The target was a metallothionein, or possibly one domain of it, with the sequence: MEVQLKSEITCPNCGHKKVEEMPTESCQFFYECENCKEVIRPNEGDCCVYCSFGSVKCPSIQKKESCC

The starting binder was an antibody Fv, comprising heavy-chain (HC) and light-chain (LC) variable domains: VH: QVQLVQSGAEVKKPGASVKVSCKASGYTFTSYFINWMRQAPGQGLEWMGWIDPERGNTKYADKFQGRVTFTLDTSISTAYMELSRLRSDDTAVYYCARLELTYLYLDYWGQGTLVTVSS VL: DVVMTQSPLSLPVTLGQPASISCRSSQSLTYNMSNTLLHWYLQKPGQSPQLLIYKVSSRASGVPDRFSGSGSGTDFTLKISRVEAEDVGVYYCMQVFGDKPTFGQGTKLEIK

Folding the sequences together gives this model.
Amino acid sequence: MEVQLKSEITCPNCGHKKVEEMPTESCQFFYECENCKEVIRPNEGDCCVYCSFGSVKCPSIQKKESCC
Amino acid sequence: QVQLVQSGAEVKKPGASVKVSCKASGYTFTSYFINWMRQAPGQGLEWMGWIDPERGNTKYADKFQGRVTFTLDTSISTAYMELSRLRSDDTAVYYCARLELTYLYLDYWGQGTLVTVSS
Amino acid sequence: DVVMTQSPLSLPVTLGQPASISCRSSQSLTYNMSNTLLHWYLQKPGQSPQLLIYKVSSRASGVPDRFSGSGSGTDFTLKISRVEAEDVGVYYCMQVFGDKPTFGQGTKLEIK
């Protein structure tokens, strides 16, 4: 299964969008929006910010593994 | 005034479990993560994991996965760390600390709890 | 996990002289973040650690201006312009990248 490593994350506070390359060796739980400077966390039930706010799920979930 | 007060020192035998408490006061307990660290005698700080008191979810360092459990009693603003199947190299001072969520630093630390594991 | 490597591990210094502590990460700390969440703590003898510097270069409340932090990417530095006796202790860098904070091994600063 080919894992997509780029995701467009949308800030839930200000709506700013940025394409990020997701980490493959760890889960990203904390993310600072470059526009509004808010540190965002996943929605309840999600283990990473890309699962909550990204255009694709984090690499672990794409591989059908447990949350990081 | 923010304060984290930990339970007293423990002496345990190998194979036992220990449960350390961390009672928070002076702030809204559910608004900050509680992190757990340890420090073996003469050694550096080692992060063990965190718990989110609002949601109850946890993250454990890989080294401790399967041996450590974090729990809460929000009615008394208290976090707990339980470490099982103790070995002599688990002898350390265990700290709780509050994670500030704007800049993600550990702003208030408990006084530490010495856990000694000996035969 | 991101590995943080400090140097030196032992730092004897003469009172009034500058001191410099290096912290290096196994991967860039600016990955997926606009600000670098790299923090410094001081553990004075017999005490719990206390926050000294946050976000690379911001001094915590009450920290004298002789302390400064700098760096980016994988290389970070804590400097003390003029060491005082109260600065004795062990200095730790800590990163918060993704979801697993990690500490450097510590640098013990002593007056020689």

The site combined a hydrophobic patch, formed by target Phe29, Phe30 and Val39, with charged neighbours including Glu32, Arg41 and Glu44. HC Phe33, Trp50, Leu99 and Leu104 lay against the patch. Around it, HC Arg55, HC Lys59 and LC Asp99 hydrogen-bonded to the target backbone, and LC Asn35 to target Glu32. Residues are numbered sequentially along each chain, not by an antibody convention. Every structure and binding effect described here was computed, not measured. Each step was compared with the parent, the best design up to that point.

Given LC S34G, the model expected essentially unaltered binding. This CDR-L1 serine only grazed target Glu32 and Lys37, and glycine still brushed Glu32, so there was apparently little to lose. The starting design remained the parent.

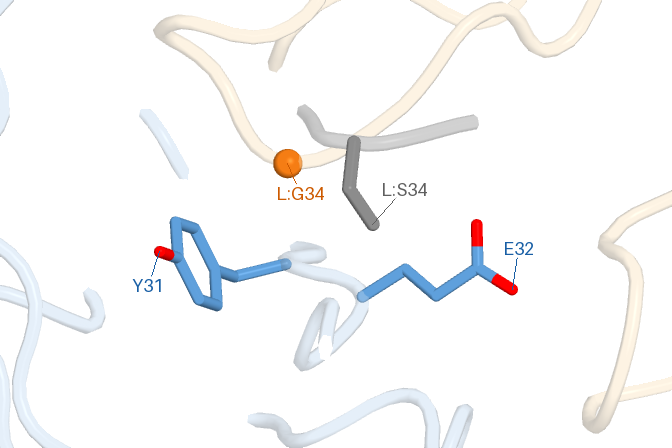
LC S34G near target Tyr31 and Glu32, with the old binder laid onto the new pose, the old side chain in gray, the new residue in orange and target residues in blue. These views use one predicted model apiece and draw its polar contacts as dashes; only those that persist from model to model count as bonds in the text.

In the modelled complex, HC L104Y was an affinity-reducing change. The CDR-H3 leucine had rested against target Phe30 and Val39, whereas the tyrosine variant could not be placed reliably. A larger, hydroxyl-bearing ring may have suited this hydrophobic surface poorly, and leucine was retained.

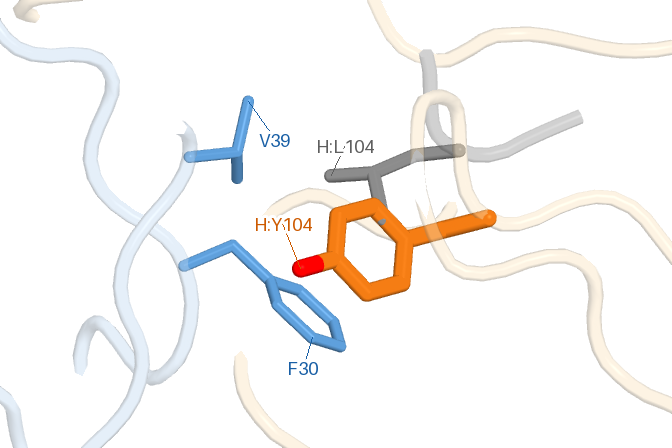
HC L104Y with target Phe30 and Val39.

As I read the predictions, LC L37F was a gain for binding. Leucine at this CDR-L1 position had made no consistent contact, but phenylalanine lay against target Glu32 and Val39. The ring probably bridged a gap at the edge of the hydrophobic patch. This variant became the parent.

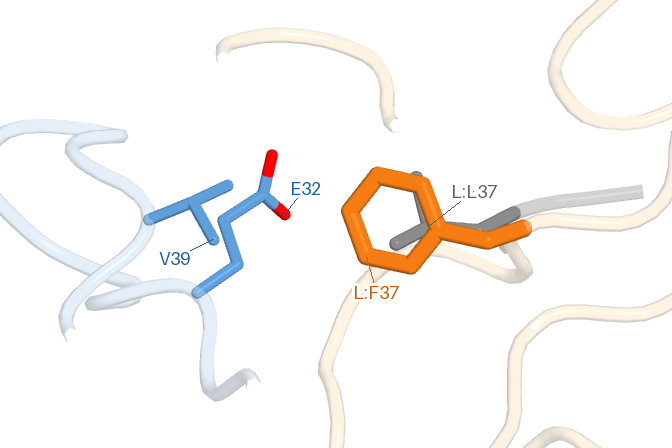
LC L37F with target Glu32 and Val39.

For HC L104G, the computed verdict was strongly unfavorable. Glycine removed the side chain that had covered target Phe30 and Val39, and no dependable pose emerged. Lost hydrophobic burial, perhaps with a looser loop, was the likely cause, and the change was dropped.

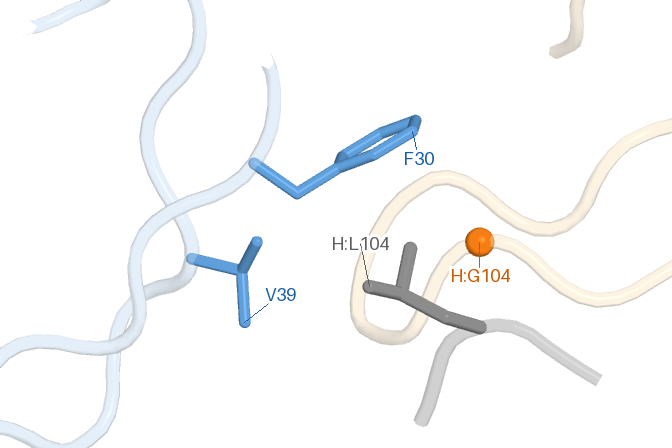
HC L104G with target Phe30 and Val39.

Introduced into this binder, LC S34L was predicted to be neutral. In the current parent the serine hydrogen-bonded to target Glu32, which leucine merely skimmed. Elsewhere, a backbone hydrogen bond formed between LC Gly98 and target Phe30, while that between LC Asp99 and target Cys27 disappeared. These shifts may have roughly balanced, and the parent stood.

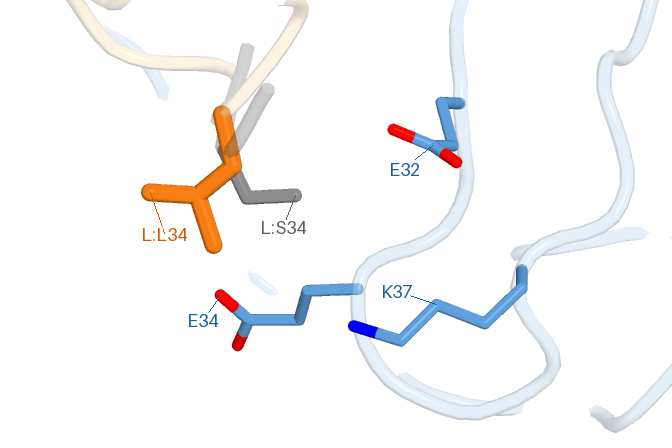
LC S34L with target Glu32, Glu34 and Lys37.

With HC R55Q, binding was expected to stay about the same. Glutamine in CDR-H2 preserved the packing against target Glu44 but lost arginine's hydrogen bond to the target Pro42 backbone. New hydrogen bonds from LC Ser34 to target Lys37 and from LC Gly98 to target Phe30 possibly compensated. Arginine was kept.

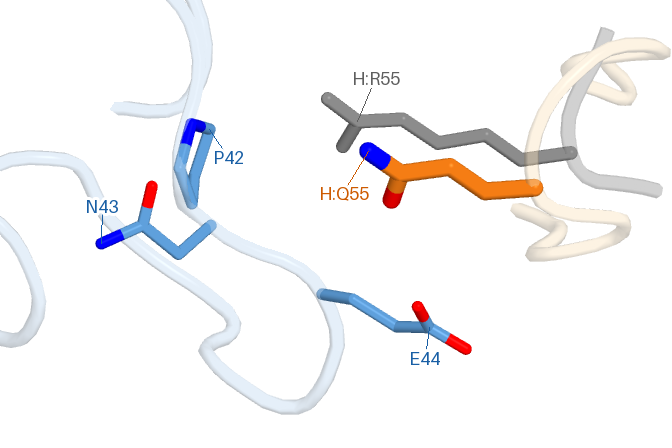
HC R55Q with target Pro42, Asn43 and Glu44.

For the binder in complex with the target, HC L104F sharply reduced predicted affinity and was discarded. Leucine's fit against target Phe30 and Val39 gave way to an uncertain pose. Because phenylalanine is also nonpolar, the result suggested that shape mattered here as well as hydrophobicity.

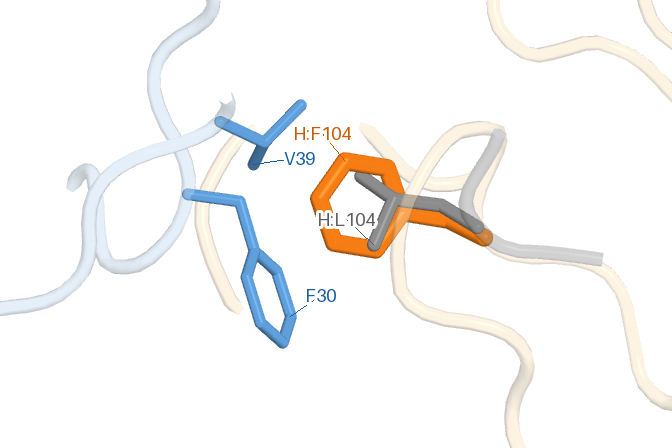
HC L104F with target Phe30 and Val39.

On my reading, HC L101Y was a loss for modelled binding. This CDR-H3 leucine had lightly touched target Phe30, Val39 and Arg41, and tyrosine settled against Arg41. That target arginine gained a salt bridge with HC Glu54 but also came close to the like charge of HC Arg55. Repulsion may have outweighed the added contacts, and the parent was unchanged.

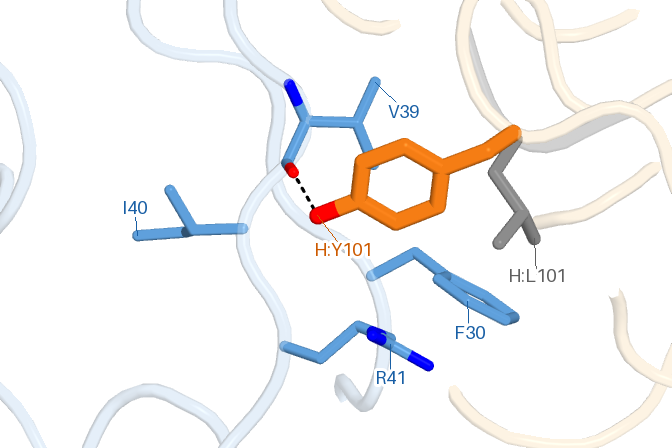
HC L101Y with target Phe30, Val39, Ile40 and Arg41.

Turning to LC N32S, the predicted verdict was neutral. The CDR-L1 asparagine had hydrogen-bonded to target Gln28 and Tyr50, whereas serine made only glancing contact with target Lys18 and Glu20. The backbone bond between LC Gly98 and target Phe30 appeared again, perhaps offsetting the loss. The change was not carried forward.

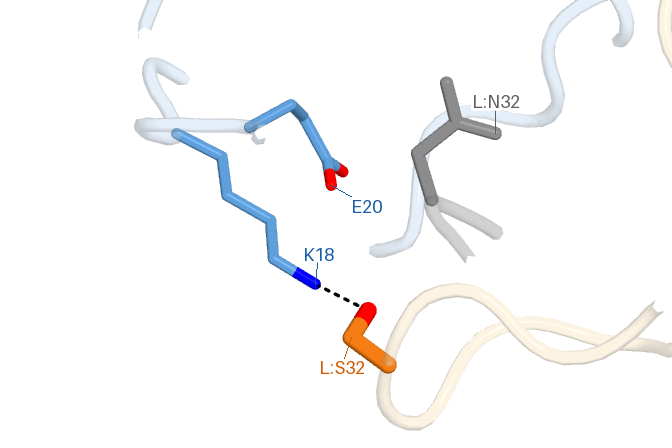
LC N32S near target Lys18 and Glu20, with the old binder laid onto the new pose.

Once introduced, HC T102S was an improvement for computed binding and gave the new parent. Both threonine and serine, which is smaller by a methyl group, scarcely reached target Val39 from CDR-H3. LC Gly98 gained its backbone bond to target Phe30, but neutral variants had shown this too, so the contacts did not explain the gain.

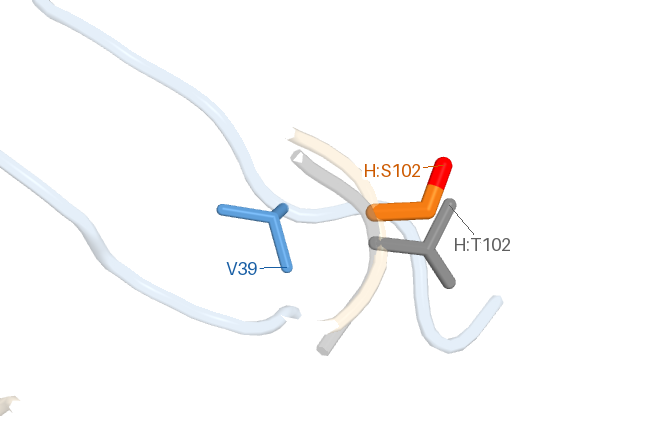
HC T102S with target Val39.

Given LC P101F, the model expected improved binding. The CDR-L3 proline had lacked any persistent contact, whereas phenylalanine met target Phe30. HC Trp50 now reached that same ring, although LC Asp99 no longer packed against target Cys27. Fuller aromatic enclosure of target Phe30 plausibly accounted for the benefit, and the change was carried forward.

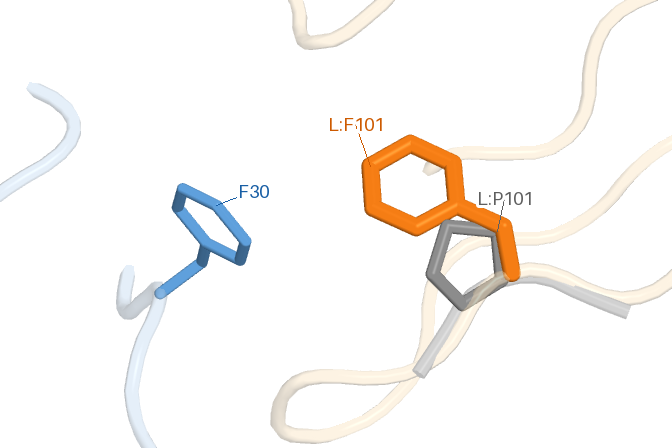
LC P101F with target Phe30.

In the predicted complex, LC N35Y was an affinity-neutral change. The CDR-L1 asparagine had engaged target Glu32 through packing and a backbone hydrogen bond, while tyrosine found no lasting partner. New packing of LC Tyr31 against target Glu21 may have made up the difference. The parent was retained.

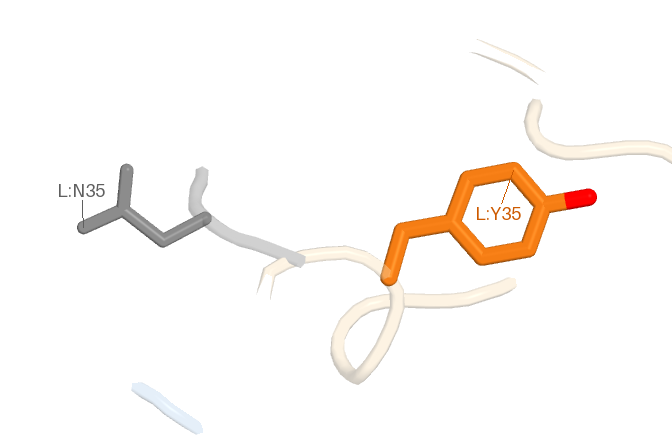
LC N35Y, with the old binder laid onto the new pose and no target residue close enough to draw.

As I interpret it, LC Y31Q was of no consequence for predicted binding and was not adopted. Tyrosine and glutamine alike only brushed target Glu20 and Glu21, consistent with a peripheral role for this CDR-L1 position.

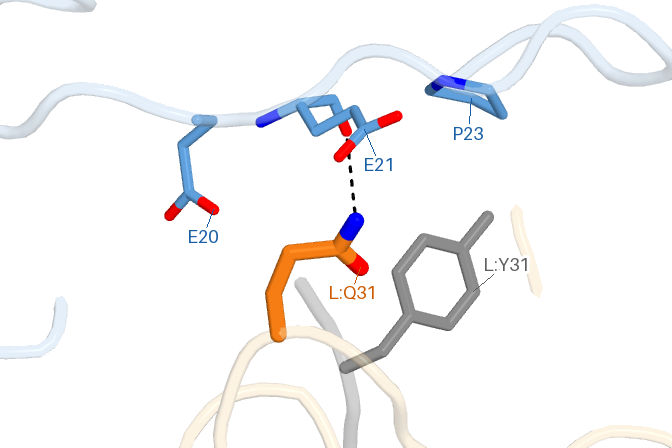
LC Y31Q with target Glu20, Glu21 and Pro23.

For LC S34Y, the modelled verdict was neutral. Serine's hydrogen bonds to target Glu32 and Lys37 were exchanged for tyrosine packing against target Glu34. The two arrangements seemed of similar worth, and serine stayed.

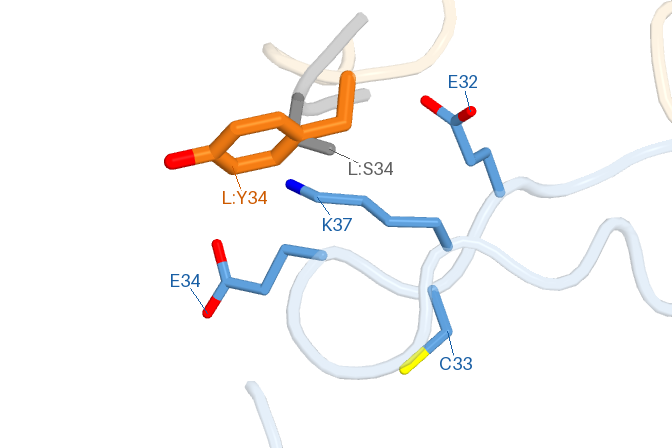
LC S34Y with target Glu32, Cys33, Glu34 and Lys37.

Placed in this binder, HC L104K was a severe setback for predicted binding and was rejected. Where leucine had covered target Phe30 and Val39, the lysine variant had no trustworthy pose. Burying a charge against these nonpolar side chains was probably costly.

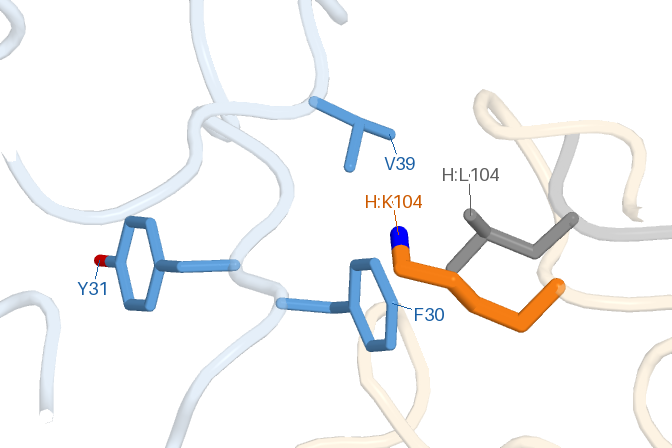
HC L104K with target Phe30, Tyr31 and Val39.

With LC Y31M, the model expected little difference in binding. Tyrosine's faint contact with target Glu20 and Glu21 lapsed with methionine. Target Glu32 gained a hydrogen bond from LC Thr36 and lost its packing with LC Asn35, an apparently even trade. The parent stood.

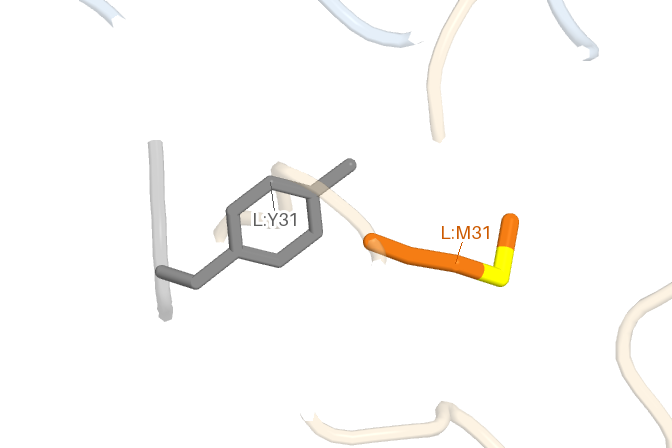
LC Y31M, with the old binder laid onto the new pose and no target residue near enough to show.

The best design overall, LC L37F + HC T102S + LC P101F, was predicted to bind far better than the start, with a confidently modelled interface. Its sequence was: VH: QVQLVQSGAEVKKPGASVKVSCKASGYTFTSYFINWMRQAPGQGLEWMGWIDPERGNTKYADKFQGRVTFTLDTSISTAYMELSRLRSDDTAVYYCARLELSYLYLDYWGQGTLVTVSS VL: DVVMTQSPLSLPVTLGQPASISCRSSQSLTYNMSNTFLHWYLQKPGQSPQLLIYKVSSRASGVPDRFSGSGSGTDFTLKISRVEAEDVGVYYCMQVFGDKFTFGQGTKLEIK

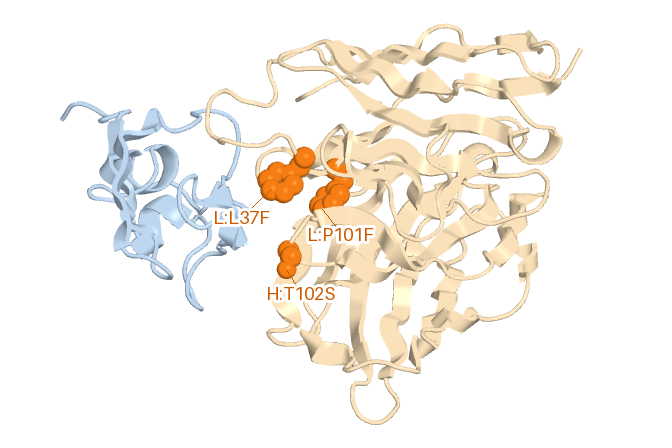
The whole final complex, with the target in pale blue, the binder in pale orange and the side chains that differ from the start as orange spheres.

Taken together, the predictions favored a binder that enclosed target Phe29, Phe30 and Val39 in nonpolar side chains. HC Phe33, Trp50 and Leu99 supplied much of that cover, although they were never varied, and phenylalanines at LC positions 37 and 101 extended it where the earlier residues had made no regular contact. HC position 104 favored the medium-sized, branched leucine over every alternative tried. Serine was preferred to threonine at HC position 102, for reasons that remained unclear.

Polar contacts surrounded this core. LC Gly98 and Asp99 paired with the target backbone, as did HC Arg55, while LC Ser34, Asn35 and Lys55 engaged target Glu32, the lysine through a salt bridge. The changes tried at LC positions 31, 32, 34 and 35 and at HC position 55 were tolerated without predicted benefit. The predictions argued against glycine, lysine or an aromatic ring at HC position 104, and against tyrosine at HC position 101, possibly because it brought like charges together at target Arg41.